A tyrosine sits on a strand at the heart of this binding site, with a short polar loop to one side and a lysine-rich helix to the other. The target is a phage-derived Gp49-like protein from Chitinophaga, and the binder is a helical miniprotein of 91 residues. All the structures here are computed, and every effect on binding is an estimate that no experiment has tested.

Target sequence: MPVFYTISSVRSDLSRYKKNNSYSNCCNDLCSFFLNKSIDDIFSLPQILYDNGDFRYLKSRLDNSNNGKGKSCGYRLYYYVDREKECVTLLGFYPKVGKYGKPDISKAEEKQMILDYKEELRAGLLVEHSIKKNFVEEVEV

Starting binder: SEELVDYILKLANKLAKAKAEGDEEAIKKLKKALKAALIEFYVQAGYDEDDADINAELELDWYEDLLASNEDPESAREKFKKALKRAMKRQ

Predicted starting complex, target first:
Amino acid sequence: MPVFYTISSVRSDLSRYKKNNSYSNCCNDLCSFFLNKSIDDIFSLPQILYDNGDFRYLKSRLDNSNNGKGKSCGYRLYYYVDREKECVTLLGFYPKVGKYGKPDISKAEEKQMILDYKEELRAGLLVEHSIKKNFVEEVEV
Amino acid sequence: SEELVDYILKLANKLAKAKAEGDEEAIKKLKKALKAALIEFYVQAGYDEDDADINAELELDWYEDLLASNEDPESAREKFKKALKRAMKRQ
Repeated sequence: MPVFYTISSVRSDLSRYKKNNSYSNCCNDLCSFFLNKSIDDIFSLPQILYDNGDFRYLKSRLDNSNNGKGKSCGYRLYYYVDREKECVTLLGFYPKVGKYGKPDISKAEEKQMILDYKEELRAGLLVEHSIKKNFVEEVEV
Repeated sequence: SEELVDYILKLANKLAKAKAEGDEEAIKKLKKALKAALIEFYVQAGYDEDDADINAELELDWYEDLLASNEDPESAREKFKKALKRAMKRQ
């Protein structure tokens, strides 16, 4: 089963979305998207933004279970997949509608996501999450 | 083009040598040149300039990680070459 990580901006956004009735199930929606998928299943998902054979940078559309209006009114998720280590790092996650709704992010915002990922990866600041426990942060012992 | 790929691989080899020698000034210059060549590669492959920049940054970082691992330099170069050819086919 793949291991899931986040950069700090995703964790901040998730905390904010959970407090809003339009997105209160956001963590469950993330878990449902990845549930029962192997690393190869995830690696093969559409909308490849970068691929070097070992790693892929992907964009996906997710349903928002709070509104039930399909993927066009759901979330956008940007993530980086390491096939060999079987891990997935969430880089960006945002709704399309509601208080925190966004149009497509700019290329400048996308570049900043990548820079943040590289910095946090090298600094050991990525945080592991449990897909089985509603995307709860894992505590290292 | 094949000429651009050959140029990119030449820069990649020089970067590997500069890193092995600890030549920080050469490393800085070669990374800049290699990223610029990778951007041109992705533009020729059909990416717009911003997407090419993102792809070039990710590809350069990946190559540097290969060099920093226990992977032998020739193996790192071959993986890099293979990834460039894969990117050409995708577009």

That tyrosine is the target's Y50, and in the starting model it meets N55, L58 and E59 on the binder's helix 3. Acidic residues on the same helix pair with target K107, K111 and K118, while helix 4 reaches the target's D51, N52 and G53. Each trial is made from, and compared with, the best design so far, called the reference.

## Trial 1: position 90

The substitution is R to Y at position 90, on helix 4. The arginine lies against target D51, forming a salt bridge with its side chain and a hydrogen bond with its backbone. For this variant, the interface is predicted to bind worse, so the reference stands.

The tyrosine touches target I48 and D51 and hydrogen-bonds to D51 and R56. It cannot keep the salt bridge, however, and binder D50 and D53 each lose a contact with target K111. These losses may outweigh the new bonds.

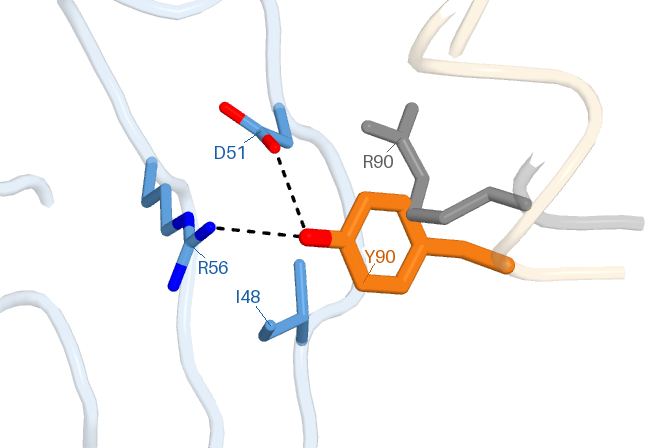
R to Y at position 90, with the old side chain in gray, the new one in orange and target I48, D51 and R56 in blue. Each close-up shows one of several predicted models, with close polar atoms joined by dashes; a bond that most other predictions lack is treated as absent in the text.

## Trial 2: positions 42, 50, 62 and 83

This trial combines Y to L at position 42, D to N at position 50, W to L at position 62 and A to K at position 83. Binder Y42 grazes target Y50, D50 meets target K107 and K111, W62 covers target N52 and F55, and A83 also touches N52. The set is expected to weaken the complex greatly and is dropped.

The model finds no reliable way to place this binder, and no single substitution can be blamed.

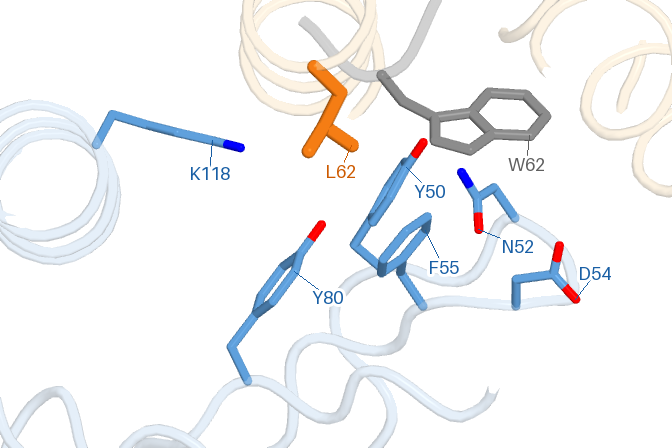
W to L at position 62, among target Y50, N52, D54, F55, Y80 and K118.

## Trial 3: positions 55, 58, 62 and 90

Here the substitutions are N to E at position 55, L to T at position 58, W to Y at position 62 and R to M at position 90. Binder N55 and L58 both contact target Y50, W62 rests on target N52 and F55, and R90 pairs with target D51. When it comes to this combination, predicted binding gets far worse, and none of it is kept.

With the binder's placement uncertain, contacts cannot tell us which change does the damage.

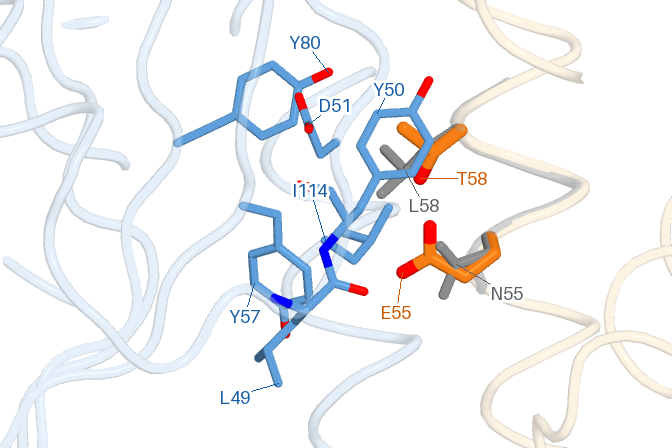
L to T at position 58 and N to E at position 55, with the variant laid onto the earlier design's pose near target L49, Y50, Y57, Y80 and I114.

## Trial 4: position 54

Next is I to D at position 54, on helix 3, where the isoleucine leans on target E110 and K111. For the aspartate variant, the modeled interface binds far worse, and isoleucine stays.

No dependable complex emerges. Isoleucine probably suits the hydrocarbon stems of those charged side chains, whereas aspartate removes nonpolar surface and would put a negative charge beside target E110.

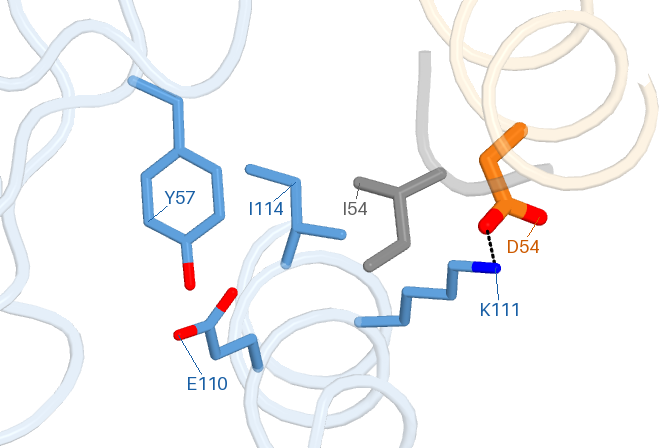
I to D at position 54, with target Y57, E110, K111 and I114.

## Trial 5: position 59

The substitution E to M at position 59 replaces a helix 3 glutamate that touches target Y50 and hydrogen-bonds to it. It is expected to weaken the complex severely, so the reference is unchanged.

The binder's position becomes unclear. Methionine is a poor hydrogen-bond partner, and one plausible reading is that the design, as it stands here, cannot spare that bond.

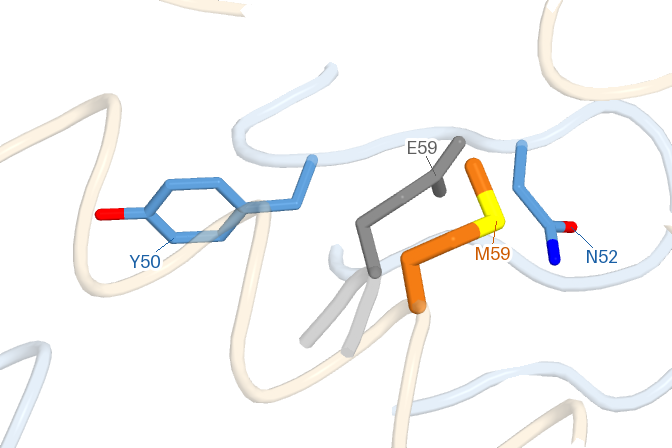
E to M at position 59, beside target Y50 and N52.

## Trial 6: position 55

On helix 3, N55 hydrogen-bonds to the backbone of target L49 and sits against target Y50. Now, with N to L at position 55, computed binding gets far worse, and the asparagine is retained.

There is no trustworthy structure to inspect. Leucine is similar in size but has no amide, so the likely cost is leaving a backbone group on the target's strand without its partner.

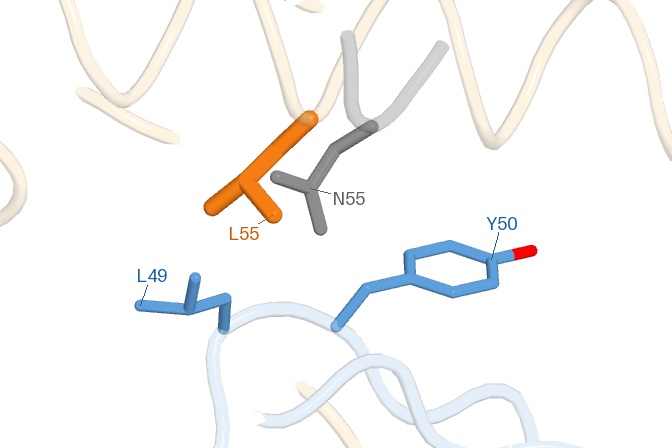
N to L at position 55, beside target L49 and Y50.

## Trial 7: position 58

This trial makes L to H at position 58, in the middle of helix 3. The leucine nestles among target Y50, Y57, Y80 and I114. For the histidine variant, the interface is predicted to bind far worse, and the change is discarded.

The model does not settle on a bound arrangement. Tyrosine rings and an isoleucine make a largely nonpolar pocket, which probably offers too little in return for stripping water from a polar histidine.

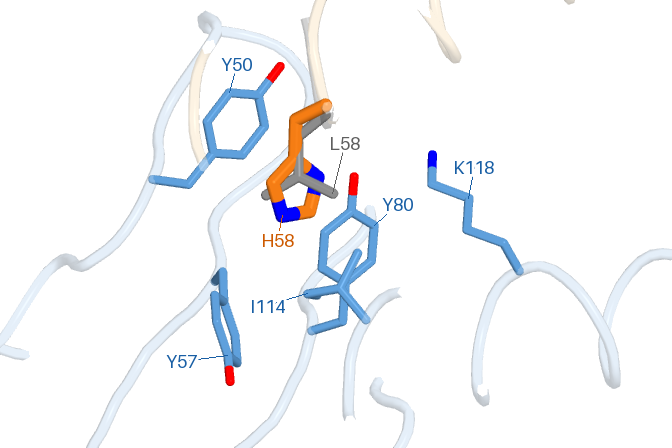
L to H at position 58, with target Y50, Y57, Y80, I114 and K118.

## Trial 8: position 50

Near the start of helix 3, D to N at position 50 is tried alone. The aspartate touches target K107 and K111 and forms a salt bridge with the latter. The substitution is expected to leave the complex about as stable as before, and it is not adopted.

Asparagine keeps only the K107 contact, which suggests that this salt bridge adds little by itself. Binder D53 still pairs with the same target K111.

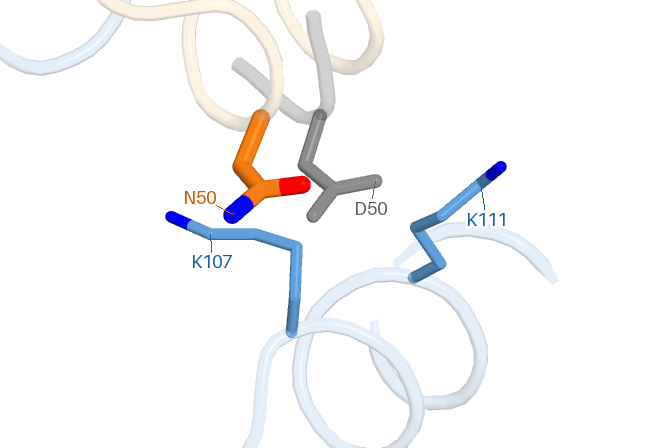
D to N at position 50, next to target K107 and K111.

## Trial 9: position 62

Farther along helix 3, W62 lies over target N52 and F55. When it comes to W to Y at position 62, predicted binding gets better, and this variant becomes the reference.

Tyrosine keeps both contacts and also reaches target D54, to which it hydrogen-bonds. A ring tipped with a hydroxyl seems well matched to a spot where an aromatic residue adjoins a polar loop.

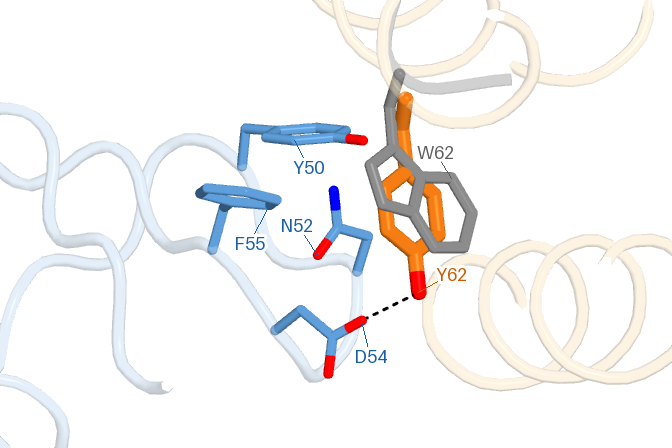
W to Y at position 62, with target Y50, N52, D54 and F55.

## Trial 10: position 58

The substitution is L to F at position 58. In the reference, leucine occupies the pocket of target Y50, Y57, Y80 and I114, with a backbone hydrogen bond to Y50. For the phenylalanine variant, the modeled interface binds better, and F58 is carried forward.

The ring touches the same residues, although the backbone bond is not seen in this model, and binder I54 gains contact with target I114. Phenylalanine probably fills the pocket more fully than leucine, without the polarity of histidine.

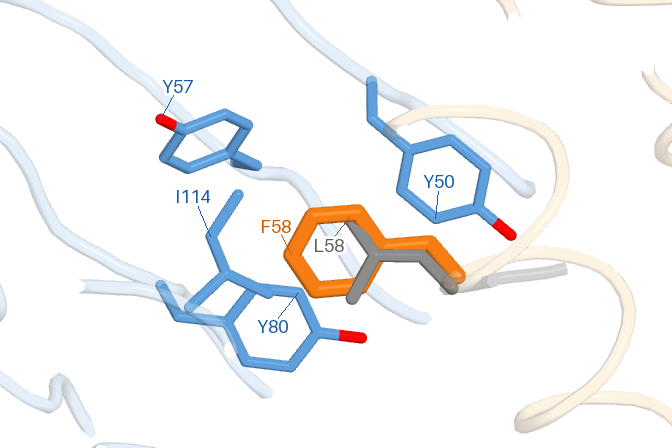
L to F at position 58, among target Y50, Y57, Y80 and I114.

## Trial 11: position 86

On helix 4, R to I at position 86 replaces an arginine that rests on target G53. The change is expected to strengthen the complex, and it joins the reference.

Isoleucine contacts target D51 and N52 instead, and binder R90 picks up a hydrogen bond to the backbone of target I48. A compact, less flexible side chain may let helix 4 sit more snugly against the strand and loop.

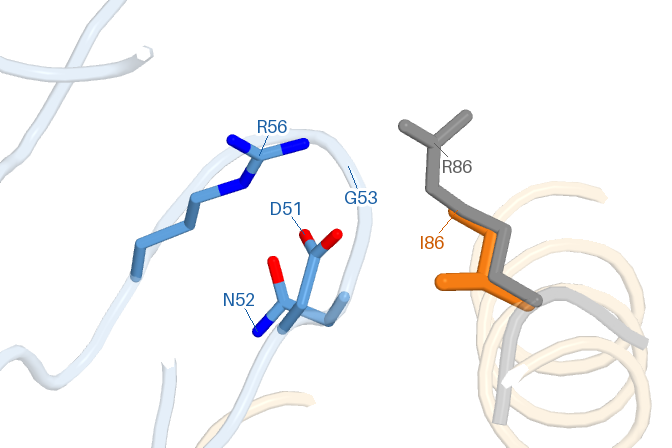
R to I at position 86, with target D51, N52, G53 and R56.

## Trial 12: position 83

A turn away on helix 4, A83 touches target N52. Now, with A to V at position 83, computed binding gets far worse, so alanine stays.

Valine reaches target Y50 as well as N52, but binder E59 no longer lies against Y50, and binder Y62 loses its packing with target D54. The extra bulk appears to crowd its neighbors out of position.

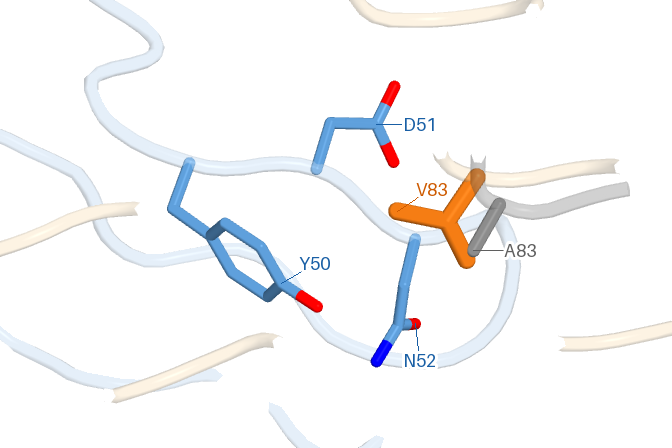
A to V at position 83, near target Y50, D51 and N52.

## Trial 13: position 53

The substitution D to E at position 53 lengthens a helix 3 side chain that touches target K111 and forms a salt bridge with it. For this variant, the interface is predicted to bind much the same, and the reference keeps D53.

Glutamate makes the same contacts, presumably because a flexible lysine can meet either acid.

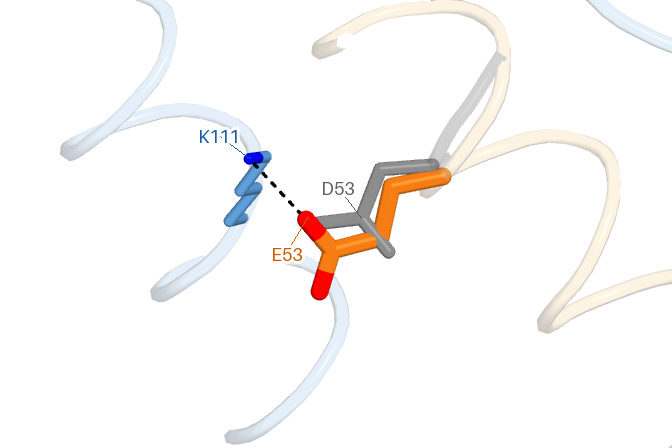
D to E at position 53, beside target K111.

## Trial 14: position 54

Next comes I to F at position 54, where the isoleucine now touches target E110, K111 and I114. This is expected to weaken the complex greatly and is not kept.

The ring adds target Y57 and K107 to those contacts, but the surroundings of K111 shift. That lysine loses its salt bridge with binder D50 and its packing with D53, pairs with binder E57, and ends up near the like charge of binder K35. Phenylalanine may simply be too large here.

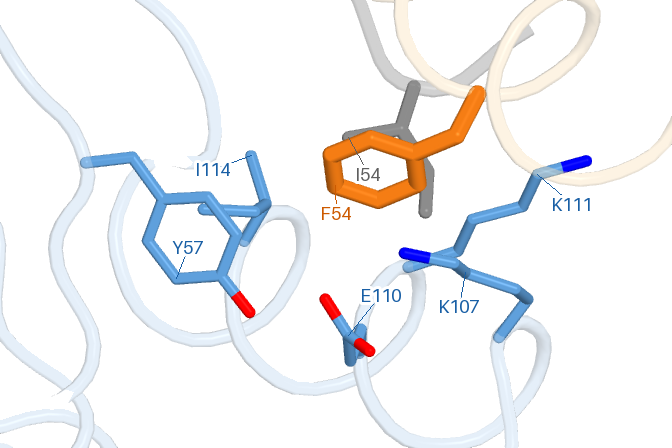
I to F at position 54, with target Y57, K107, E110, K111 and I114.

## Trial 15: position 90

In the current reference, R90 hydrogen-bonds to the backbone of target I48. When it comes to R to M at position 90, predicted binding stays about where it was, and the reference does not change.

Methionine gives up the bond and lies along target I48, Y50 and D51. The trade of a polar contact for broader packing seems roughly even.

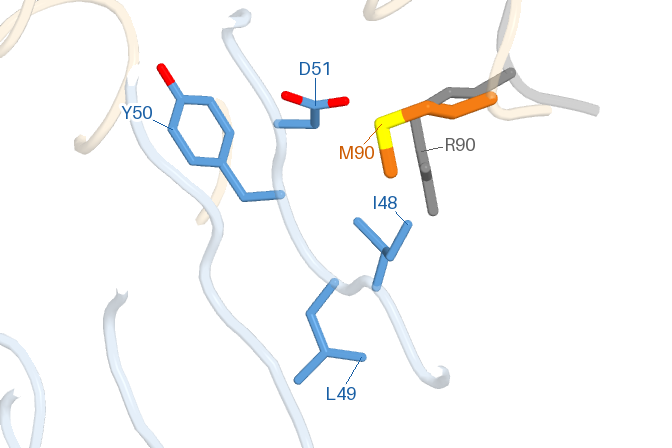
R to M at position 90, alongside target I48, L49, Y50 and D51.

## Trial 16: positions 50, 54 and 59

Helix 3 receives D to E at position 50, I to V at position 54 and E to Q at position 59. Beforehand, D50 touches target K107 and pairs with K111, I54 meets target E110, K111 and I114, and E59 both touches and hydrogen-bonds to target Y50. For this variant, the modeled interface binds far worse, and the set is dropped.

Binder E50 lacks the salt bridge, V54 touches only target Y57 and I114, and Q59 keeps the hydrogen bond without the packing. Binder R90 also moves from target I48 to D51, close to the positive R56. Several small losses may add up, but their shares cannot be separated.

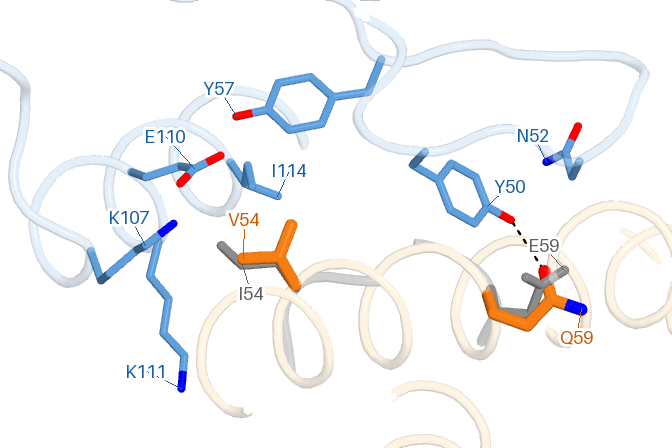
I to V at position 54 and E to Q at position 59, with target Y50, Y57, E110, K111 and I114 among the residues drawn.

## Trial 17: positions 59, 65 and 90

This trial combines E to M at position 59, D to L at position 65 and R to M at position 90. Binder E59 hydrogen-bonds to target Y50 and R90 to the backbone of target I48, while D65, late in helix 3, has no consistent partner on the target. Together the substitutions are expected to strengthen the complex, and all three enter the reference.

M59 lies against target Y50 and N52, L65 reaches target F55, and M90 covers target I48, Y50 and D51, though binder I86 loses touch with N52. Alone, M59 fared far worse in an earlier design and M90 was neutral. A broader nonpolar face may now make up for the lost hydrogen bonds, but L65 is never tested separately and cannot take sole credit.

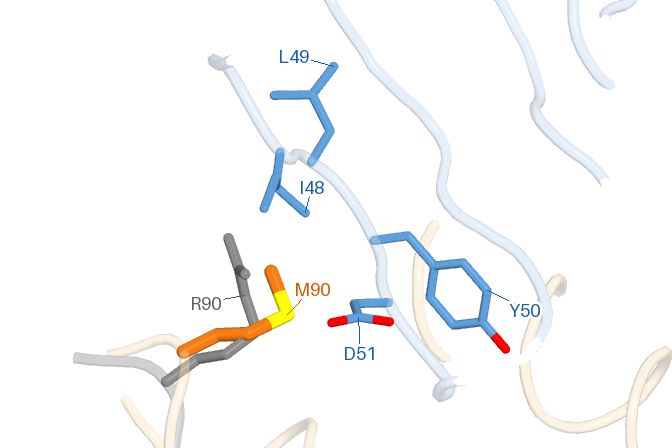
R to M at position 90, with target I48, L49, Y50 and D51.

## Trial 18: position 54

The isoleucine at binder position 54 still sits against target E110, K111 and I114. Now, with I to Y at position 54, computed binding gets far worse, and the reference holds.

Tyrosine touches target L49, Y57, K107 and E110 but leaves K111 and I114, and binder D50 and D53 lose contacts with K111 too. As with phenylalanine, a large ring seems to disturb the fit against the target's helix.

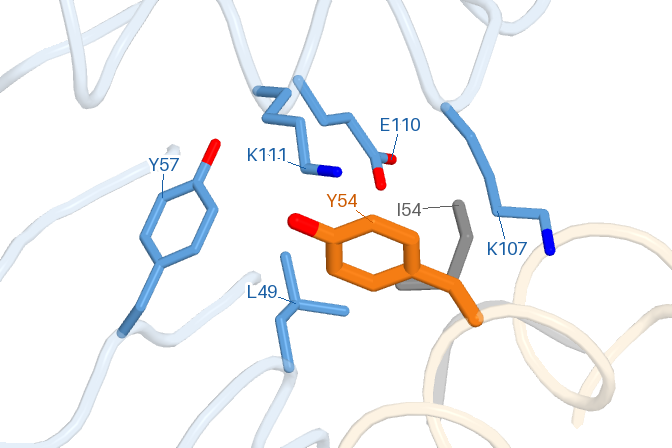
I to Y at position 54, with the old binder laid onto the new pose near target L49, Y57, K107, E110 and K111.

## Trial 19: positions 45, 47, 53 and 57

The substitutions are A to I at position 45, Y to F at position 47, D to E at position 53 and E to G at position 57. Binder A45, on helix 2, makes no lasting target contact, and Y47, in the following loop, just brushes target L49. On helix 3, D53 and E57 form salt bridges with target K111 and K118 respectively. For this variant, the interface is predicted to bind better, and all four are kept.

I45, F47 and E53 behave much like their predecessors, while G57 loses the salt bridge and only skims K118. Elsewhere, binder I86 regains target N52 and M90 adds target L49. Contacts at the substituted positions do not explain the gain, though a subtle repacking of the binder is possible.

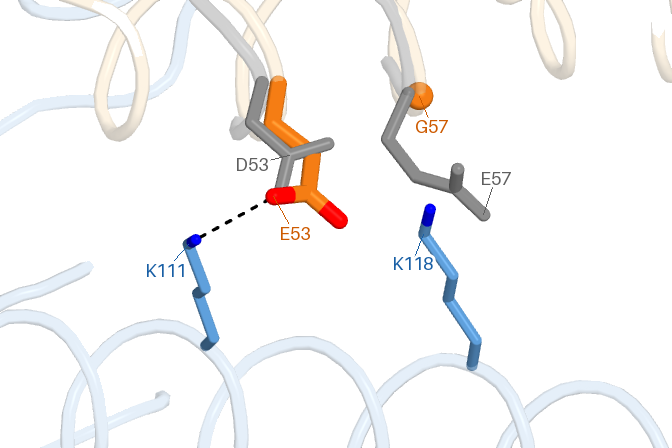
D to E at position 53 and E to G at position 57, with target K111 and K118.

## What the predictions favor

The design from trial 19 is the best overall, and its predicted binding is far better than that of the starting design, with a confidently modeled interface. It carries I45, F47, E53, G57, F58, M59, Y62, L65, I86 and M90.

Final binder: SEELVDYILKLANKLAKAKAEGDEEAIKKLKKALKAALIEFYVQIGFDEDDAEINAGFMLDYYELLLASNEDPESAREKFKKALKIAMKMQ

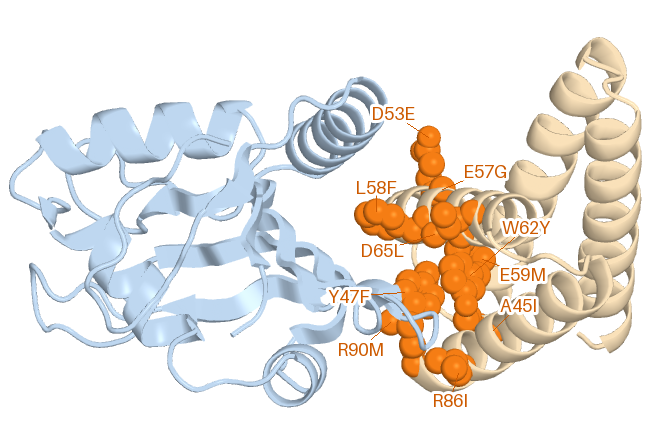
The whole final complex, with the target in pale blue, the binder in pale orange and the side chains that differ from the start as orange spheres.

The predictions favor a binder whose helix 3 fits closely around target Y50. Binder position 58 wants a large nonpolar side chain for the pocket of target Y50, Y57, Y80 and I114, with phenylalanine ahead of leucine and histidine far behind. Position 55 favors asparagine, which can bond to the target's backbone, over leucine. At position 62, tyrosine serves both target F55 and D54.

Two binder positions look tightly constrained. Position 54 does best as isoleucine, with aspartate and large rings to be avoided, and position 83 is best left small, since even valine is costly. At both, touching more of the target can come with much worse predicted binding.

Around this core, the models favor isoleucine at binder position 86 and the nonpolar set of M59, L65 and M90, though giving up the hydrogen bond at 59 appears to need support from other changes. Acidic side chains remain opposite the target's lysines, but individual salt bridges, such as those from binder positions 50 and 57, seem dispensable. What this target appears to want most is nonpolar packing of the proper size, with a few well-placed hydrogen bonds along its strand and loop.